The target is a putative pterin-4-alpha-carbinolamine dehydratase from a Candidatus Woesearchaeota archaeon. The site is mostly helical, with loops contributing, and it mixes charged side chains with hydrophobic surface. Every structure and outcome described here is computed, so a change in binding is a prediction and not a measurement.

Target sequence: MMEHLSIKEIHDRLAELEGWEMHGSEIVKDFEFEDSKKAIEFANKVAEEAERQHHHPSINIRYNKVMITLTTHDANGLTYMDFKLARVIEQLV

The binder is an antibody Fv, starting from: VH: QVQLVQSGAEVKKPGASVKVSCKASGYTITKHEINWMRQAPGQGLEWMGWIILGFDDATYADKFQGRVTFTLDTSISTAYMELSRLRSDDTAVYYCARLYQSAYYEYFDYWGQGTLVTVSS VL: DVVMTQSPLSLPVTLGQPASISCRSSQSLLAGLGYTLLHWYLQKPGQSPQLLIYLASKRASGVPDRFSGSGSGTDFTLKISRVEAEDVGVYYCMQSFGVTYTFGQGTKLEIK

A model of the two together, with the target as the first chain:
């Protein structure tokens, strides 16, 4: 049974990631693209992966920028799945 | 040293089930995914899915959804793959493998020795 | 799913000659930070697969420098500059894009 990660585990995993920040019980990153078409393509790819994993980020699109927010509500914090999806999202950029 | 040791070969009849074990040593089993692959005689490698210790969940490749179950027993550092309703085309060597994982990429770094499952009437 | 296609599927080679194996993916494996998520495995006769090349071009620990990988995007090549008897086996490319993993069909390298 998975519970949320400890503060140390979160900091260790964040140290490996570039541009992700911890905001409360969430991790957040802003992505910027050449134009809005590229931003929407990225958001669609992220949504497709979220469906496969049954784990959904918050996706906020503003023009050529996409903000991704990850947390695990059932665990009241961050879990392995949040960081696994963050890694996959970085592959889609 | 990291090692994955699998259970021995099995011979099964169509319609039966098989449960293959994969015992991990040399690392903390809850720190890495265990992925399962199979290889039919003379064929290539096929990914079946993964499980992570400390998260009561698993992911299965679409082809195996509904027939395969991954479980684990952390007290003996052992992962299990159970495949049900066996058919002759399930005859294969089944492998467990550990996922090496960084923040940006991953690959399988250590593999079990393989378990031959033969399904014949 | 990402489809991985290898060629040739059978590769007889004379000892000491070079060998080249191609792998093509149905979509780009180039990730946003410049990582190419393509890996090569060698399965020697009677053995489990072992990692040979990761991230398209990086040799795994203990792999001789006669092995090299190249490519980006959708087209990848594994080269052996001078084939030795211990190189016999089946070579697989594998993609690790997303959370599904797919292998090429395999290329069986044999000494002729």
């Amino acid at each position: 049974m998975m519970e949320h990660l400890s503060i140390k585990e979160i900091h260790d995993r964040l140290a490996e990631l570039e541009g992700w920040e911890m905001h409360g019980s969430e991790i957040v990153k802003d992505f910027e693209f050449e134009d809005s078409k590229k931003a929407i393509e990225f958001a669609n790819k992220v949504a497709e992966e979220a469906e496969r994993q049954h784990h959904h980020p918050s996706i906020n699109i503003r023009y050529n920028k996409v903000m991704i927010t990850l947390t695990t509500h059932d665990a009241n914090g961050l879990t392995y799945m949040d960081f696994k999806l963050a890694r996959v999202i970085e592959q889609l950029v | 040293q990291v090692q994955l040791v699998q259970s021995g070969a099995e011979v099964k009849k169509p319609g039966a089930s098989v449960k293959v074990s994969c015992k991990a040593s040399g690392y903390t089993i809850t720190k890495h995914e265990i992925n399962w692959m199979r290889q039919a005689p003379g064929q290539g490698l096929e990914w079946m899915g993964w499980i992570i210790l400390g998260f009561d969940d698993a992911t299965y490749a679409d082809k195996f959804q509904g027939r395969v179950t991954f479980t684990l027993d952390t007290s003996i550092s052992t992962a299990y793959m159970e495949l049900s309703r066996l058919r002759s085309d399930d005859t294969a060597v089944y492998y467990c493998a550990r996922l090496y994982q960084s923040a940006y990429y991953e690959y399988f770094d250590y593999w079990g020795q393989g378990t031959l499952v033969t399904v014949s009437s | 799913d990402v489809v991985m296609t290898q060629s040739p599927l059978s590769l007889p080679v004379t000892l000491g000659q070079p060998a080249s194996i191609s792998c093509r993916s149905s979509q780009s494996l180039l990730a946003g930070l410049g990582y190419t998520l393509l890996h090569w495995y060698l399965q020697k006769p009677g053995q489990s697969p072992q990692l040979l090349i990761y991230l398209a071009s990086k040799r795994a620990s203990g792999v001789p420098d006669r092995f090299s990988g190249s490519g980006s995007g959708t087209d990848f090549t594994l080269k052996i500059s001078r084939v030795e008897a211990e190189d016999v086996g089946v070579y697989y490319c594998m993609q690790s894009f997303g959370v599904t993993y797919t292998f090429g069909q395999g290329t069986k390298l044999e000494i002729k």

Numbering runs sequentially along each chain. Binder residues are marked heavy or light, and all others belong to the target.

In the starting design, heavy Glu33, heavy Ile52 and heavy Gln101 gather around Tyr80, while heavy Trp50 lies against Met81 and Lys84. Heavy CDR3 reaches Glu16, Leu17, Glu18, Arg87 and Glu90, and light CDR1 and CDR3 converge on Gln91. Each step is compared with the parent, the best design up to that point.

Step 1 is light Thr100Ser, and predicted affinity falls sharply. This CDR3 threonine has no steady contact with the target, yet removing its methyl group leaves the antibody without a reliable placement. The contacts do not explain the loss, though the branched side chain may help shape the loop.

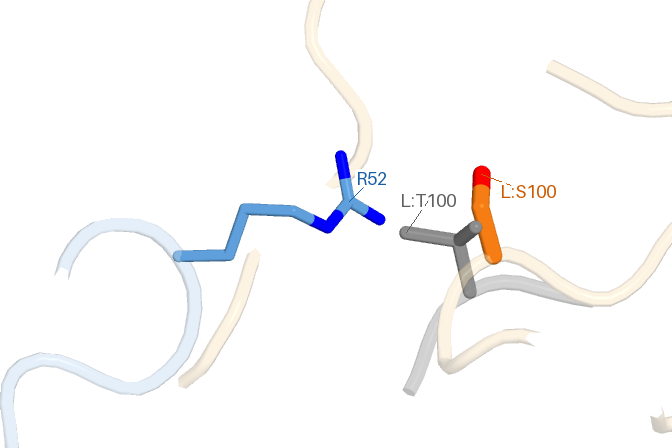
Light Thr100Ser is shown near Arg52, with the old side chain gray, the new one orange and the target blue. Only one of the repeated predictions is pictured each time, with dashes for its possible hydrogen bonds; the discussion ignores those that don't recur across predictions.

With light Val99Gln in step 2, predicted affinity again falls far below the parent's. The valine rests against Gln53 and Lys84, whereas the glutamine variant has no dependable binding geometry. A longer, polar side chain probably fits poorly where a compact hydrophobic one sits.

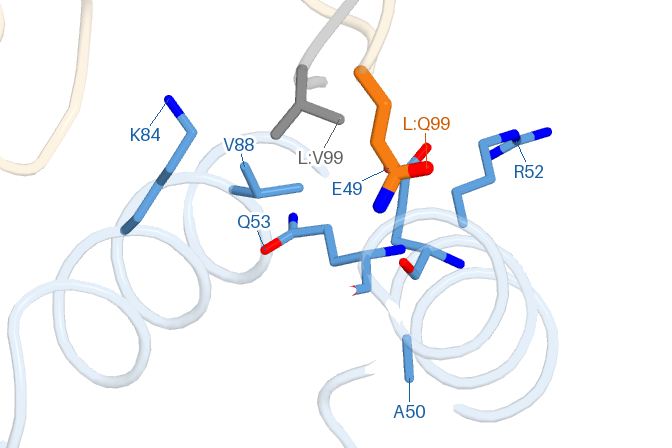
Light Val99Gln is laid onto the parent's pose among Glu49, Arg52, Gln53, Lys84 and Val88.

Step 3 makes heavy Glu106Trp, and predicted affinity rises. The glutamate, in CDR3, forms salt bridges with Lys84 and Arg87. Tryptophan gives these up, stays against Arg87 and extends over Val88 and Gln91, which suggests that covering this helix face is worth more than pairing its charges.

Elsewhere, the backbone of heavy Thr30 gains a hydrogen bond to Arg13, heavy Lys31 pairs with Glu16, and heavy Phe55 trades Met2 for Leu5. Heavy Gln101 loses its packing against Tyr80, and heavy Ala103 its backbone hydrogen bond to Glu16. This variant becomes the parent.

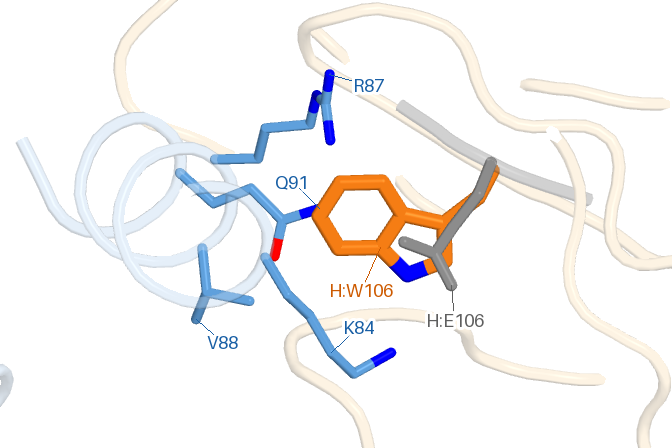
Heavy Glu106Trp is shown with Lys84, Arg87, Val88 and Gln91.

Step 4 combines heavy Ser102Asp + light Ser96Tyr, for a large fall in predicted affinity. These CDR3 serines only graze Arg87 and Gln91, respectively, and the variant cannot be placed with confidence. The new charge or the new bulk could disturb the loops, but their effects cannot be separated.

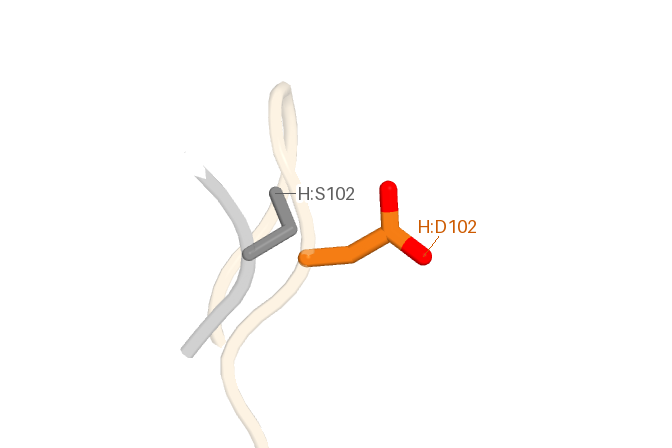
Heavy Ser102Asp is shown, with no target residue near enough to draw.

Step 5 tries light Thr100Ser on the current parent, and predicted affinity falls steeply. Here the threonine touches Arg52, while serine makes no lasting contact. The antibody shifts, separating heavy Lys31 from Glu16, heavy Trp50 from Lys84 and heavy Phe55 from Leu5. Together with step 1, this suggests a structural role for the threonine that goes beyond touching Arg52.

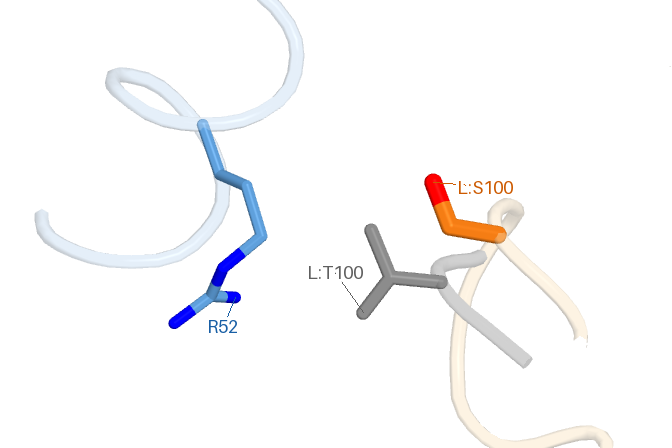
Light Thr100Ser is shown beside Arg52.

Heavy Gln101Ala, in step 6, brings a large fall in predicted affinity. The CDR3 glutamine hydrogen-bonds to Tyr80, which an alanine side chain cannot do, and the modelled complex becomes uncertain. That bond may help hold the loop in register with the target.

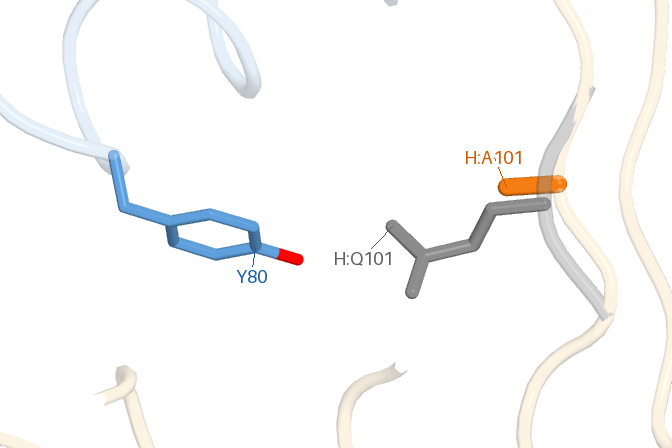
Heavy Gln101Ala is overlaid on the parent's pose next to Tyr80.

In step 7, heavy Ile52Arg makes predicted affinity fall sharply. The CDR2 isoleucine offers Tyr80 a hydrophobic surface, and with arginine no convincing arrangement emerges. Its length probably crowds the tyrosine, and its charge may be unwelcome near Lys84.

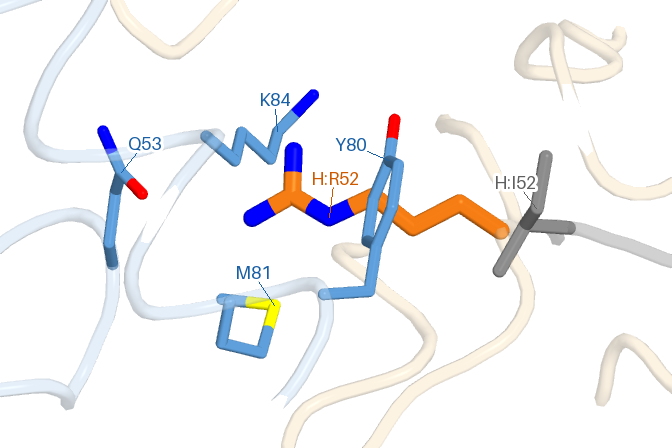
Heavy Ile52Arg is laid onto the parent's pose with Gln53, Tyr80, Met81 and Lys84.

Step 8 is light Gly32Tyr, and predicted affinity falls a long way. This CDR1 glycine makes a backbone-to-backbone hydrogen bond with Gln91, but the tyrosine variant finds no reliable position. Such a close approach of main chains plausibly leaves no room for a ring.

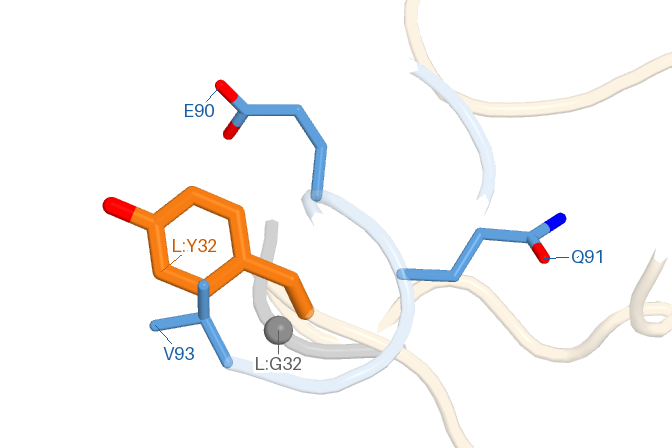
Light Gly32Tyr is shown with Glu90, Gln91 and Val93.

Light Gly98Ser follows in step 9, with a steep fall in predicted affinity. This glycine, in CDR3, also bonds to Gln91 through its backbone, and serine leaves the binding mode unresolved. Either space is tight or the loop may need backbone angles that glycine adopts most easily.

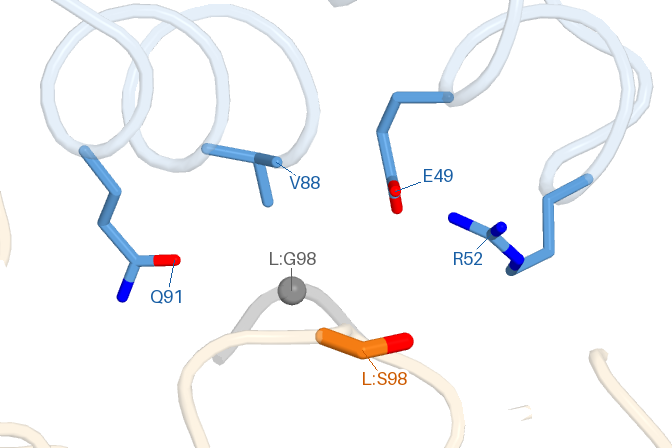
Light Gly98Ser is overlaid on the parent's pose near Glu49, Arg52, Val88 and Gln91.

Step 10 makes heavy Phe55Val, and predicted affinity falls. The CDR2 ring lies against Leu5 and Glu9, and valine, apparently too short, keeps no steady contact. Heavy Trp106 and light Tyr101 pick up Lys84, but heavy Trp50 lets go of it, and heavy Lys31 and heavy Ala103 both lose Glu16. The new contacts do not appear to make up for the old.

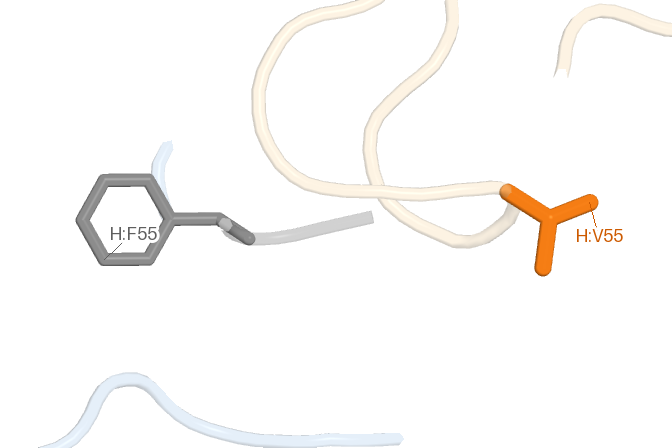
Heavy Phe55Val is shown with the parent laid onto the variant's pose and no target residue close enough to draw.

With light Gly32Leu in step 11, predicted affinity falls sharply. The parent's backbone bond to Gln91 gives way to a complex too uncertain to interpret. An aliphatic side chain thus seems no more acceptable here than an aromatic one.

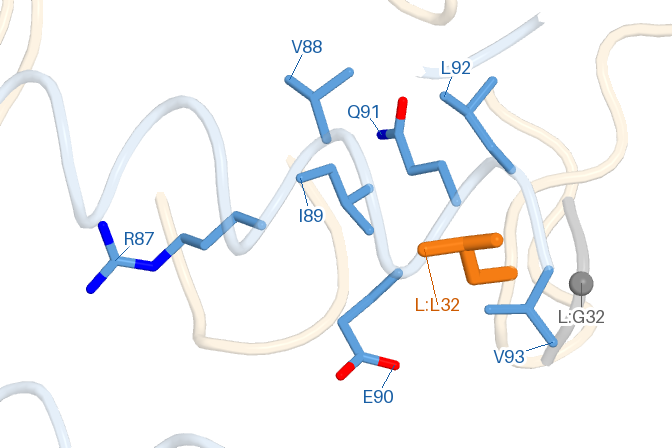
Light Gly32Leu is laid onto the parent's pose beside the target stretch from Arg87 to Val93.

Step 12 pairs light Gly32Lys + light Gly98Pro, and the fall in predicted affinity is large. Both glycines that bond to Gln91 are replaced, and the antibody has no trustworthy placement. Lysine adds bulk, while proline restricts the backbone and removes its amide hydrogen. Either mutation could be responsible.

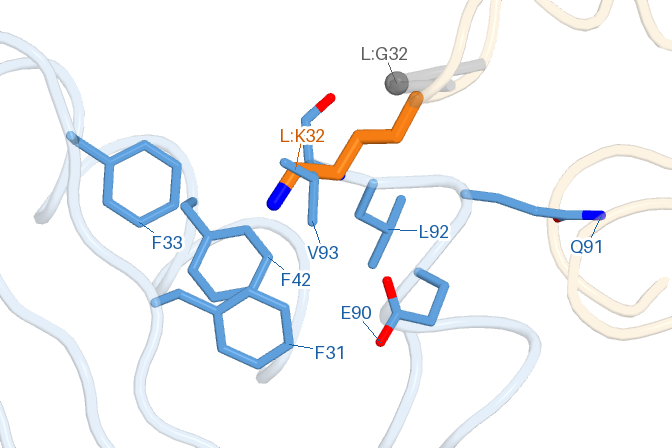
Light Gly32Lys is overlaid on the parent's pose with target Phe31, Phe33, Phe42 and Glu90 through Val93.

Light Gly32Pro, in step 13, sends predicted affinity far down. Where glycine meets the backbone of Gln91, proline yields no well-defined complex. Since tyrosine, leucine and proline all fare alike, the position probably needs glycine's small size, its backbone freedom or both.

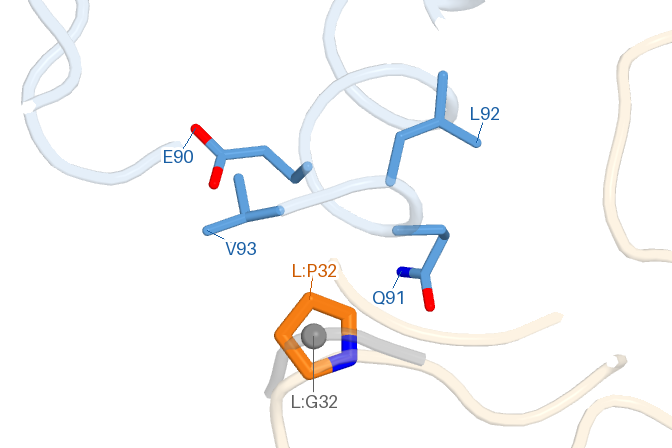
Light Gly32Pro is shown with Glu90, Gln91, Leu92 and Val93.

Step 14 is light Leu33Lys, and predicted affinity rises. The CDR1 leucine has no steady partner, whereas lysine forms a salt bridge with Glu18. It also comes near the like charge of Lys29, but the attraction appears to outweigh any repulsion. The mutation joins heavy Glu106Trp in the parent.

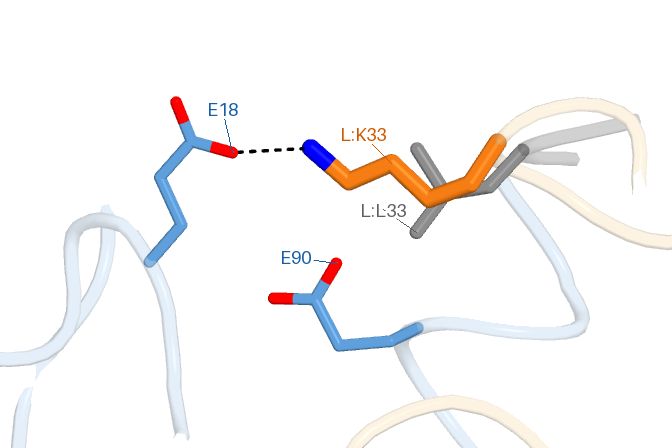
Light Leu33Lys is shown with Glu18 and Glu90.

Step 15 repeats heavy Gln101Ala on this parent, and predicted affinity falls steeply. As in step 6, removing the side chain that bonds to Tyr80 leaves the antibody's position in doubt. The added light-chain salt bridge does not seem to compensate.

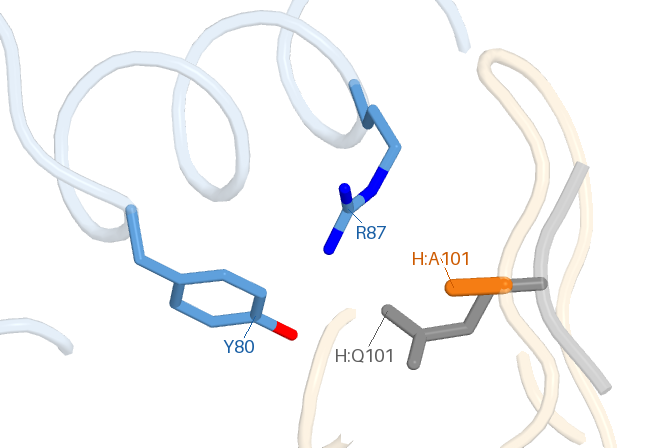
Heavy Gln101Ala is shown with Tyr80 and Arg87.

In step 16, heavy Gln101Ala + heavy Trp106Glu, predicted affinity falls, though by less than with the alanine alone. Alanine loses the bond to Tyr80, and the restored glutamate forms a salt bridge with Arg87 but does not cover Val88 or Gln91. Heavy Phe55 returns to Met2 and heavy Ala103 regains its backbone bond to Glu16. Meanwhile heavy Thr30 loses Arg13, heavy Lys31 loses Glu16 and heavy Trp50 loses Tyr80. The interface partly reverts to its starting arrangement, which may depend less on the glutamine than the tryptophan-bearing one does.

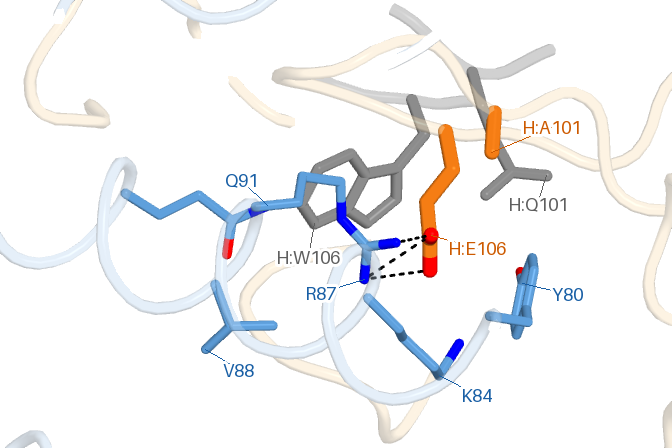
Heavy Gln101Ala + heavy Trp106Glu are shown with Tyr80, Lys84, Arg87, Val88 and Gln91.

Step 17 combines light Phe97His + light Val99Tyr, and predicted affinity falls sharply. In the parent's CDR3, the phenylalanine lies against Gln91 and Leu92, and the valine against Gln53 and Lys84. The variant settles into no credible orientation. Histidine is more polar and tyrosine much larger than what each replaces, so either could spoil the fit.

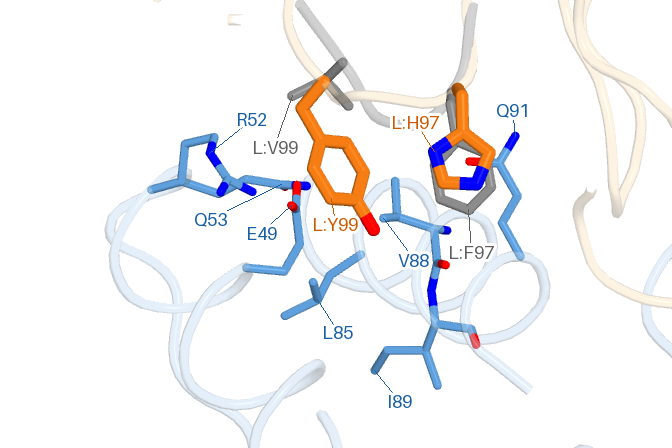
Light Phe97His + light Val99Tyr are laid onto the parent's pose near Glu49, Arg52, Gln53, Val88 and Gln91.

With heavy Asp57Met + light Ala31Ser in step 18, predicted affinity rises. The CDR2 aspartate touches only Met81, while methionine spreads across Met2, Thr79, Tyr80 and Met81. In light CDR1, serine rests against Gln91 just as alanine does. A flexible, nonpolar side chain on a largely hydrophobic patch is a plausible explanation, but neither mutation is tested alone. Both are kept.

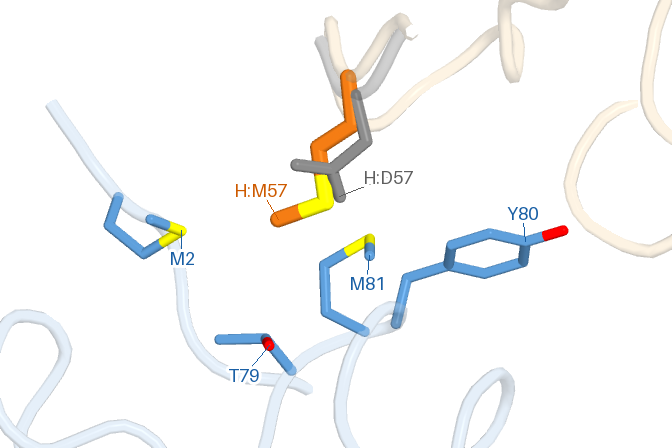
Heavy Asp57Met is shown with Met2, Thr79, Tyr80 and Met81.

The best design of the series carries heavy Asp57Met + heavy Glu106Trp + light Ala31Ser + light Leu33Lys. Its predicted affinity is far above that of the start, and its interface is modelled with confidence.

Its sequence: VH: QVQLVQSGAEVKKPGASVKVSCKASGYTITKHEINWMRQAPGQGLEWMGWIILGFDMATYADKFQGRVTFTLDTSISTAYMELSRLRSDDTAVYYCARLYQSAYYWYFDYWGQGTLVTVSS VL: DVVMTQSPLSLPVTLGQPASISCRSSQSLLSGKGYTLLHWYLQKPGQSPQLLIYLASKRASGVPDRFSGSGSGTDFTLKISRVEAEDVGVYYCMQSFGVTYTFGQGTKLEIK

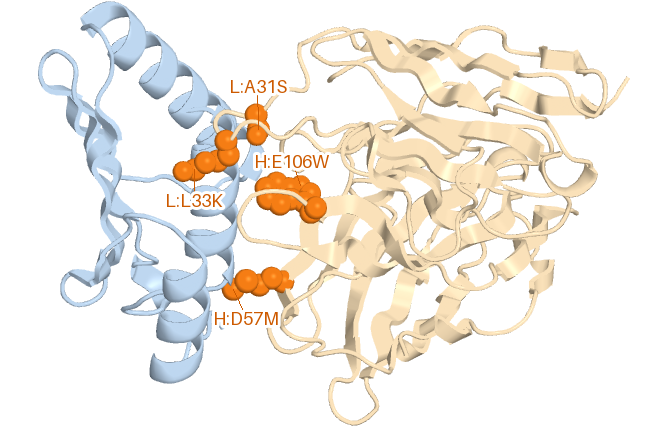
The whole final complex is shown with the target pale blue, the binder pale orange and the side chains that differ from the start as orange spheres.

The predictions favor a binder that holds both Tyr80 and Gln91. Around Tyr80, that means hydrogen bonds from heavy Glu33 and heavy Gln101, with hydrophobic support from heavy Trp50, heavy Ile52 and heavy Phe55. Heavy Met57 extends this patch, although its benefit is seen only together with light Ser31. Around Gln91, they favor backbone hydrogen bonds from light Gly32 and light Gly98, with light Leu37 and light Phe97 alongside.

Between these anchors, the broad ring of heavy Trp106 is preferred to an acid across Arg87, Val88 and Gln91, and compact light Val99 suits Gln53 and Lys84. A positive charge is favored at light Lys33, which pairs with Glu18 and Glu90 in the final model.

The predictions argue against replacing either of those light-chain glycines, shortening heavy Gln101 or heavy Phe55, and putting long polar side chains in place of heavy Ile52 or light Val99. They also favor keeping light Thr100, where even serine is costly despite how little the position touches the target.